Interviewer: The target is a DUF5348 domain-containing protein from Paenibacillus.

Target sequence: MKDKIKAALIKLEPELKRVAKLIEEGENDGIYDREDPDAQYLRSMFNVISEDLSKTRRYIRQLSAPLVAEETIYKRPDGRYGSRTSYYTSGAAIEYLFTDSWGDQVWVYSHIEHNGEDYYIVNNPKLSLEGLRVRVKRLPMWD

Starting binder sequence: MSYRYRFYMKRVGKEVHKLIEKAGFEVRNPYFYDDKPYDILFITLDRKTGKLYDALVDLKDGIHAYVYDPDTGKLVKKIL

Folding the sequences together gives this model.
Amino acid sequence: MKDKIKAALIKLEPELKRVAKLIEEGENDGIYDREDPDAQYLRSMFNVISEDLSKTRRYIRQLSAPLVAEETIYKRPDGRYGSRTSYYTSGAAIEYLFTDSWGDQVWVYSHIEHNGEDYYIVNNPKLSLEGLRVRVKRLPMWD
Amino acid sequence: MSYRYRFYMKRVGKEVHKLIEKAGFEVRNPYFYDDKPYDILFITLDRKTGKLYDALVDLKDGIHAYVYDPDTGKLVKKIL
Repeated sequence: MKDKIKAALIKLEPELKRVAKLIEEGENDGIYDREDPDAQYLRSMFNVISEDLSKTRRYIRQLSAPLVAEETIYKRPDGRYGSRTSYYTSGAAIEYLFTDSWGDQVWVYSHIEHNGEDYYIVNNPKLSLEGLRVRVKRLPMWD
Repeated sequence: MSYRYRFYMKRVGKEVHKLIEKAGFEVRNPYFYDDKPYDILFITLDRKTGKLYDALVDLKDGIHAYVYDPDTGKLVKKIL
């Protein structure tokens, strides 16, 4: 059942990309009459939808991307956390192995930010990144 | 950040990516910022040594791109 859902999402991703491209082309081609309030409404709504499509497409690509490595990360000399082959910076996606107080483990998707003192994982900002188990996926760079 | 600026950054980023690759660095990840003295960070890898570098793109006054050693902060290569 979970494989059926994943396959359906992967099949959906190209269609979401196609619609996002149409919205982008409309914006670039200036199809919206500045004097028409309904045209401006559609422009605004299409841009909001395009942002949501981009987020959804990113999640589909994240869950479907091939696993490149499972690694342990440590603080680098430059203050970022990483390994020999990768490092995490502000805005970087991360998948990490979370162990709860009961000892149960789950892979969690989040992202890294910096608070002025150190890097942290947004969904669990108190979690120490030193020695954290992560898995590395390589996603397409240009939509 | 405006839609026009985002599209501009992506277009420039794609071209600078090619120049970084020509210079012997494999591009790993691009990151886009509006709150830093640069607009694009590419995490890159030197194909010869496997060492990771920062390629920084500044769009404020023309297009400028530089590769830095993140461990020393020193300039390694000027791309543009």

Designer: All structures and outcomes here are computed predictions, not measurements.

Interviewer: After mutating the binder's Tyr3 to Glu, Lys14 to Gln and Pro30 to Glu, how well does it bind?

Designer: Probably less well. In helix 1, Tyr3 hydrogen-bonds to target Asn47 and Glu51, whereas Glu3 finds no lasting partner. Positions 14 and 30 keep their packing. Repulsion from target Glu51 may contribute, though no mutation is isolated.

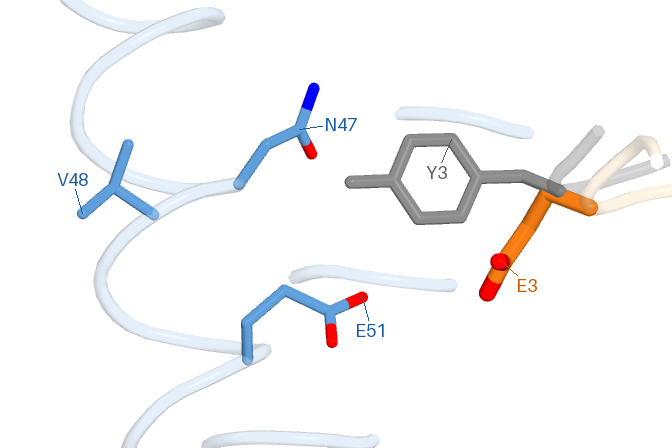
Tyr3 (gray) to Glu (orange), with target Asn47, Val48 and Glu51 in blue. In every panel, a dashed line is a polar contact in that particular model; the discussion ignores those that don't recur across predictions.

Interviewer: Does the Phe7 to Asn candidate outperform the starting design?

Designer: No, it is predicted to do far worse. Phe7, in helix 1, rests against target Glu24 and Asn28, and with Asn the binder has no reliable placement. A small polar side chain probably cannot supply that packing.

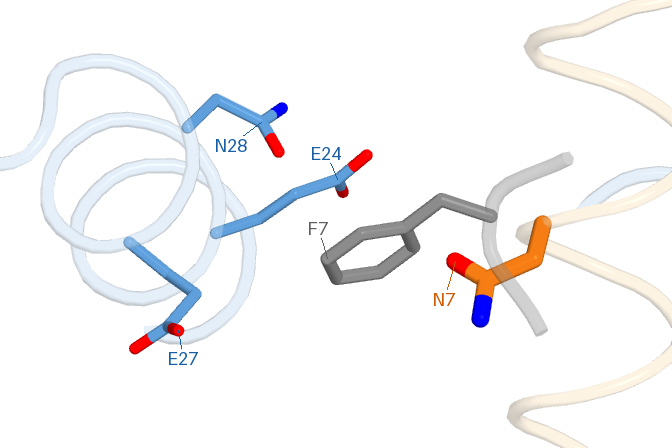
Phe7 to Asn, overlaid on the earlier pose, with target Glu24, Glu27 and Asn28.

Interviewer: Do Lys14 to Leu and Arg28 to Met improve recognition?

Designer: No, predicted recognition worsens sharply. Leu14 still meets target Trp142, and Met28, in strand 1, removes a positive charge near target Arg138. Those contacts don't explain the drop, although strand 3 loses contacts with target Thr85 and Tyr87.

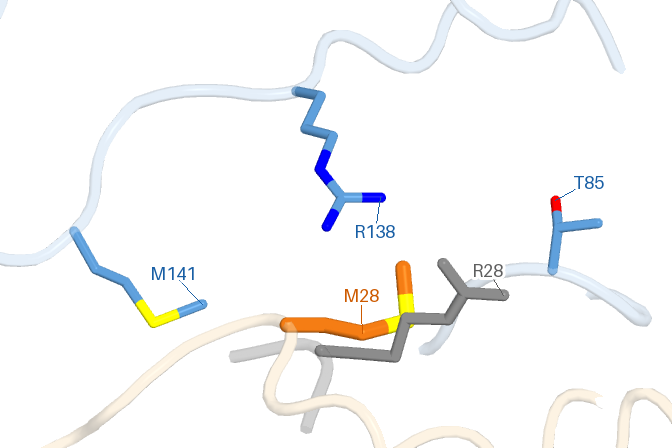
Arg28 to Met, with target Thr85, Arg138 and Met141.

Interviewer: Do Lys10 to Leu and Gly50 to Met leave binding intact?

Designer: No, they severely impair modelled binding, and no convincing pose emerges. Leucine cannot form the salt bridge from Lys10, in helix 1, to target Asp143. Methionine adds bulk in strand 3, where Gly50 only grazes target Arg84. Either could be responsible.

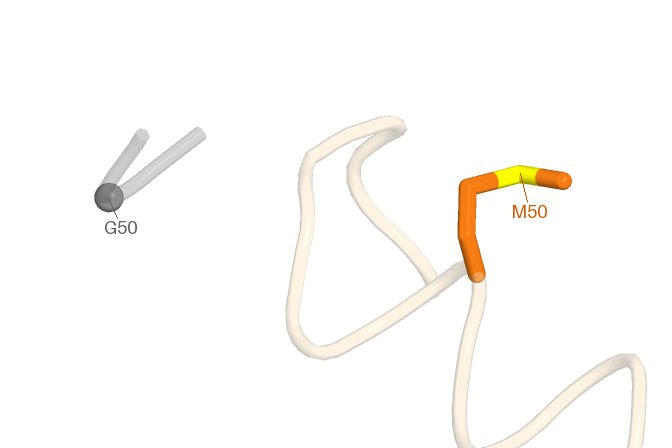
Gly50 to Met, overlaid on the earlier pose.

Interviewer: Tell me plainly whether Lys14 to Met with Asp54 to Val helps or harms.

Designer: It harms predicted binding greatly, leaving the placement uncertain. Lys14 lies against target Trp142, while Asp54, in strand 3, pairs with target Arg80 and hydrogen-bonds to target Tyr87. Valine can make neither polar interaction, which may be part of the cost.

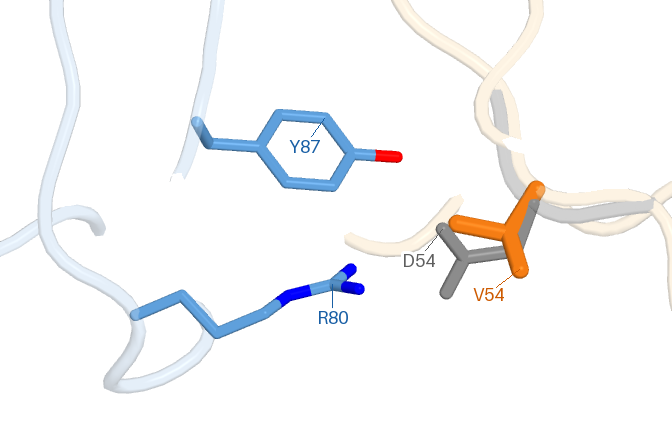
Asp54 to Val, overlaid on the earlier pose, with target Arg80 and Tyr87.

Interviewer: After Tyr53 to Phe, how well does it bind?

Designer: Probably about as well as before. This strand 3 residue bonds to target Tyr87 through the backbone, as does Phe, so the hydroxyl seems dispensable. The mutation is not kept.

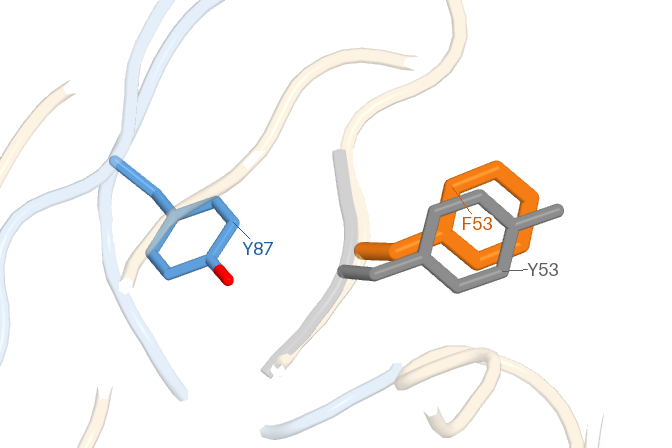
Tyr53 to Phe, with target Tyr87.

Interviewer: Does combining Tyr3 to Asp, Phe32 to Met and Leu41 to His beat the best design so far?

Designer: No, it is predicted to fall far short, with no dependable pose. It replaces Tyr3, the strand 1 ring against target Trp142, and the strand 2 leucine against target Thr89. Lost packing is a plausible cause, but the effects can't be separated.

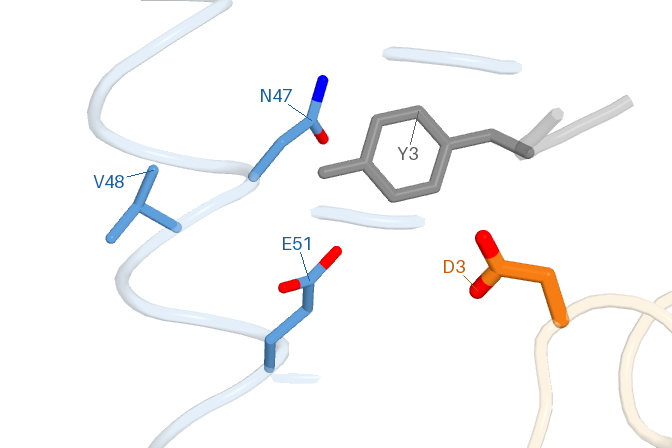
Tyr3 to Asp, overlaid on the earlier pose, with target Asn47, Val48 and Glu51.

Interviewer: Does Ile43 to Met improve recognition?

Designer: No, predicted recognition is essentially unaffected. In strand 2, Met keeps isoleucine's contact with target Tyr87 and adds target Ser86, but the binder's Tyr33 and Tyr53 lose hydrogen bonds. These changes may cancel, and the starting design stays.

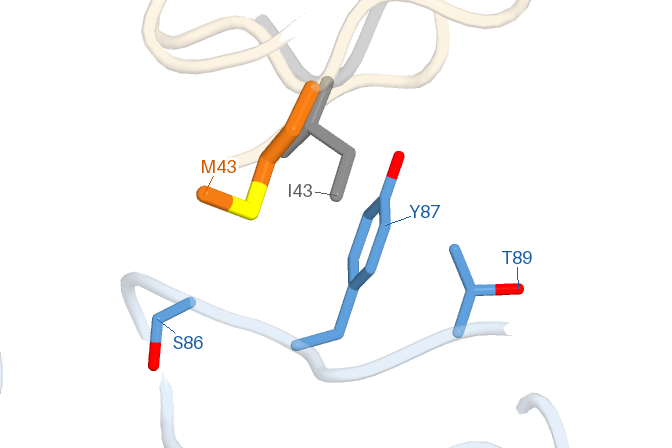
Ile43 to Met, with target Ser86, Tyr87 and Thr89.

Interviewer: Does Phe7 to Leu leave binding intact?

Designer: Yes, and it improves predicted binding, making this the best design so far. Leu7 keeps target Glu24 and trades target Asn28 for Glu27. The binder's Tyr3 gains packing against target Glu27 and Ser50, plus a hydrogen bond to that serine. A smaller hydrophobic residue may let helix 1 settle better.

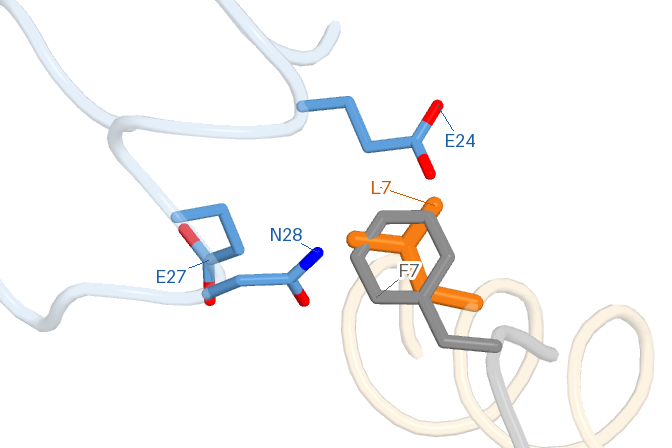
Phe7 to Leu, with target Glu24, Glu27 and Asn28.

Interviewer: How would Arg11 to Phe and Asn29 to Ser change engagement?

Designer: They weaken modelled engagement considerably. Arg11, in helix 1, brushes target Asn28, while Phe11 has no steady partner. Position 29, in strand 1, only grazes target Met141 either way. Such faint contacts don't explain the loss.

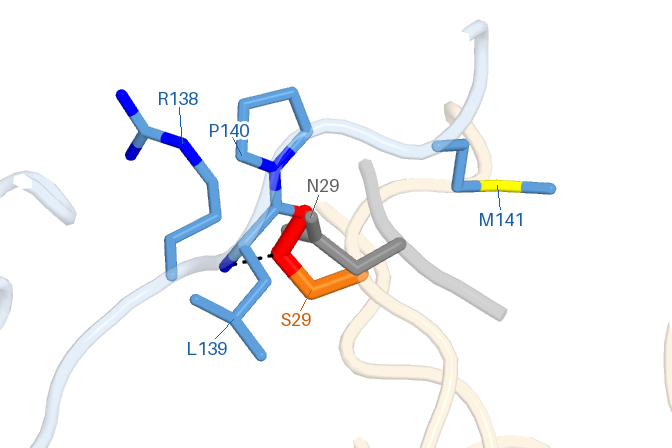
Asn29 to Ser, with the earlier binder overlaid on the new pose, near target Arg138 and Met141.

Interviewer: How well does it bind after Lys14 to Leu and Asp71 to Val?

Designer: Probably far less well, and its position becomes unclear. Valine cannot keep the salt bridge from the binder's loop residue Asp71 to target Arg76. However, Leu14 also appears in an earlier poor candidate, so it may share the blame.

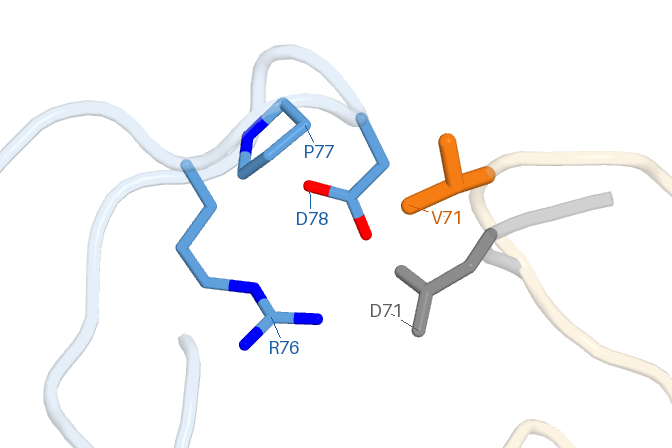
Asp71 to Val, with target Arg76, Pro77 and Asp78.

Interviewer: Does the candidate with Gly13 to Ala, Pro30 to Val and Asp71 to Glu outperform the best design so far?

Designer: Yes, it is predicted to, and all three carry forward. Ala13, in helix 1, presses against target Trp142, which glycine hardly reaches. Val30, in strand 1, keeps proline's contacts with target Met141 and Trp142. Glu71 exchanges the salt bridge for packing against target Pro77 and Asp78. Alanine suits helices and valine suits strands, which may help, but no single mutation earns the credit.

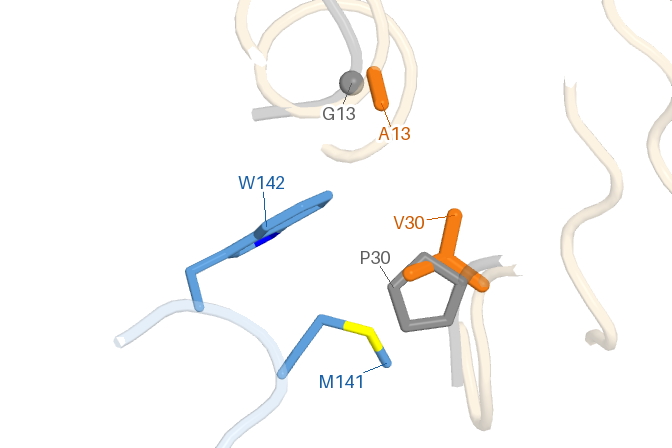
Pro30 to Val and Gly13 to Ala, with target Met141 and Trp142.

Interviewer: Do Lys14 to Val, Tyr33 to Asn and Asp54 to Gln improve recognition?

Designer: No, computed recognition is much worse, without a trustworthy pose. Gln54 lacks the charge that pairs with target Arg80, Asn33 lacks the ring that strand 1 sets against target Ser90, and valine is a poor helix former. Any of these could matter.

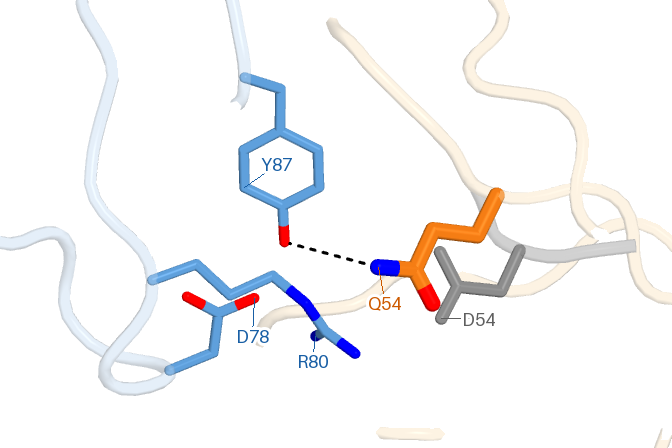
Asp54 to Gln, with target Asp78, Arg80 and Tyr87.

Interviewer: Does Ala13 to Leu leave binding intact?

Designer: No, it badly impairs predicted binding. Leu13 still touches target Trp142, but the binder's Tyr3 loses contacts with target Asn47 and Ser50. The extra bulk may nudge helix 1 out of position.

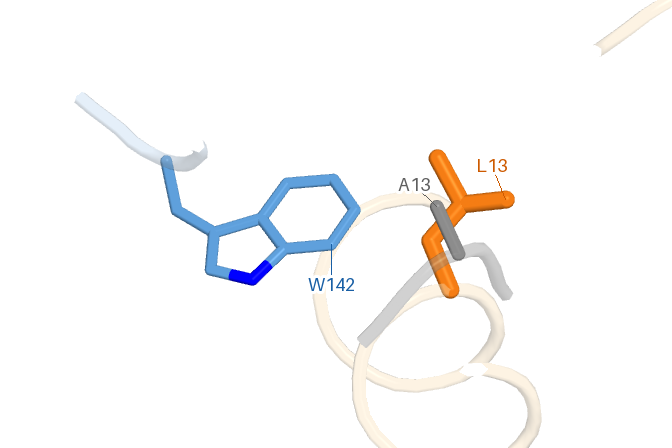
Ala13 to Leu, with the earlier binder overlaid on the new pose, beside target Trp142.

Interviewer: Does Leu7 to Phe with Arg28 to Gln help or harm?

Designer: It harms expected binding. Phe7 keeps target Glu24 but loses Glu27, and the binder's Tyr3 lets go of target Ser50. Gln28 removes the like charge near target Arg138, without rescuing the candidate.

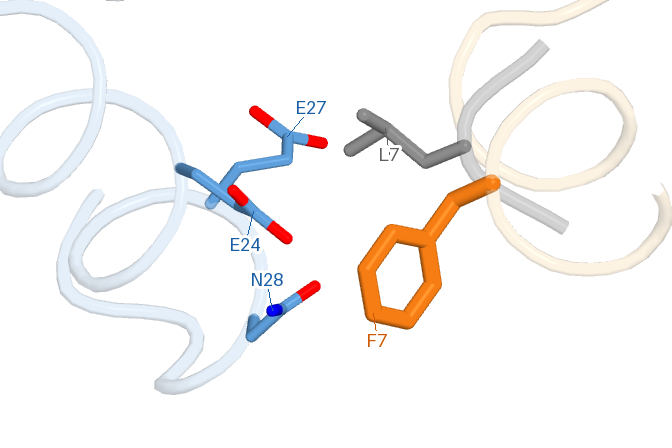
Leu7 to Phe, with target Glu24, Glu27 and Asn28.

Interviewer: How would Leu7 to Phe with Glu71 to Asp change engagement?

Designer: It weakens predicted engagement. Asp71 regains its salt bridge with target Arg76, but Phe7 again loses target Glu27, and Tyr3 loses target Ser50. The repetition supports leucine as the better fit.

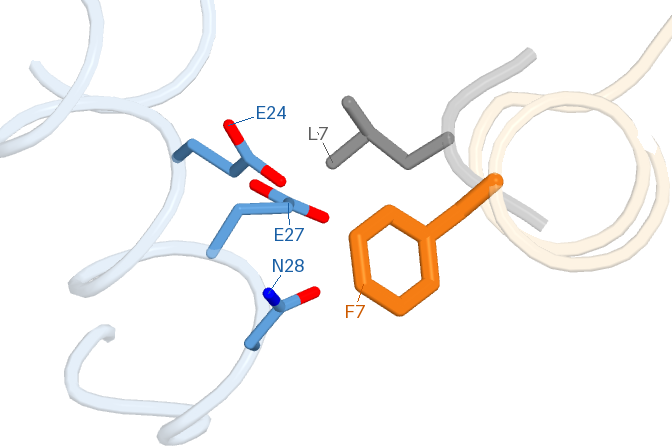
Leu7 to Phe, beside target Glu24, Glu27 and Asn28.

Interviewer: After Tyr3 to Lys, Val30 to Met and Tyr31 to Thr, how well does it bind?

Designer: Probably far less well, and the pose shifts. Lys3 merely skims target Asn47, while Met30 keeps valine's partners. In strand 1, Thr31 bonds to the backbone of target Ser90 but gives up tyrosine's packing on target Thr89, Gly91 and Ala92. Losing both rings plausibly unseats the binder.

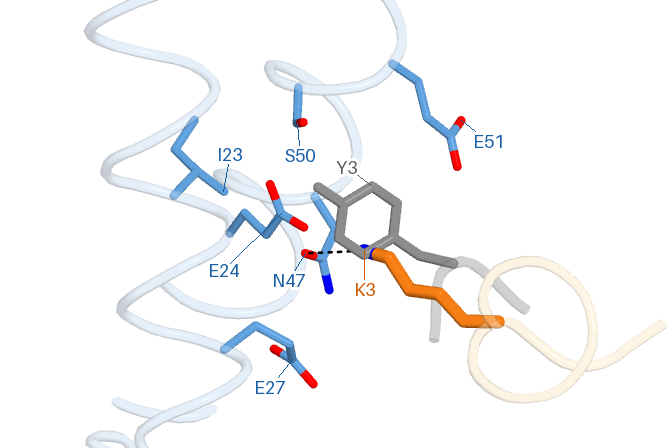
Tyr3 to Lys, with target Glu27, Asn47, Ser50 and Glu51.

Interviewer: Does Asn29 to Gln with Tyr53 to Leu outperform the best design so far?

Designer: Yes, in the predictions, and both are kept. Where Asn29 only brushes target Met141, the longer Gln hydrogen-bonds to the backbone of target Tyr87. The binder's Arg28 also no longer sits close to target Arg138. Position 53 has no stable contact before or after, but its contribution can't be excluded.

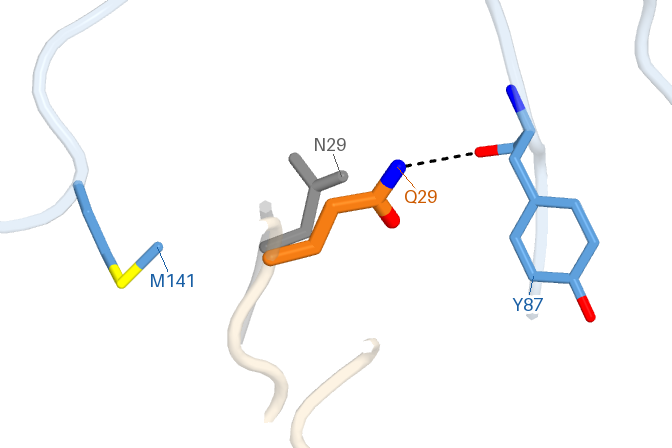
Asn29 to Gln, with target Tyr87 and Met141.

Interviewer: Which design is best overall?

Designer: That one, which is predicted to bind far better than the start. It carries Phe7 to Leu, Gly13 to Ala, Asn29 to Gln, Pro30 to Val, Tyr53 to Leu and Asp71 to Glu.

Final sequence: MSYRYRLYMKRVAKEVHKLIEKAGFEVRQVYFYDDKPYDILFITLDRKTGKLLDALVDLKDGIHAYVYDPETGKLVKKIL

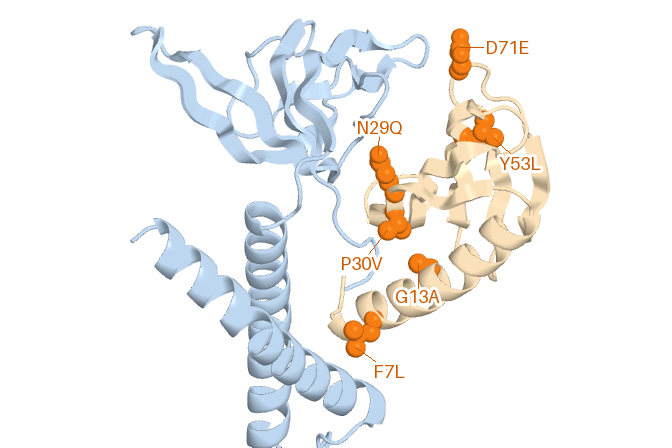
The final complex, with the target pale blue, the binder pale orange and the changed side chains as orange spheres.

Interviewer: What does this target want from a binder?

Designer: Against the target's helices, the predictions favor Tyr3, which both packs and hydrogen-bonds, and a medium-sized hydrophobic residue at position 7. Leucine there is the only improvement isolated by a single mutation.

Around target Met141 and Trp142, they favor close packing from the binder's small Ala13, along with Lys14, His17, Val30 and Phe32. Along target Tyr87 to Ala92, they favor the binder's aromatic Tyr31 and Tyr33, hydrophobic Ile43 and Leu52, and a hydrogen bond from Gln29. The binder's Lys10 and Asp54 supply opposite charges for target Asp143 and Arg80.

They argue against Asn at position 7 and bulk at 13. Every candidate replacing Tyr3, Lys10, Lys14 or Asp54 also fares worse, though always alongside other mutations, so keeping those residues is prudent rather than proven necessary.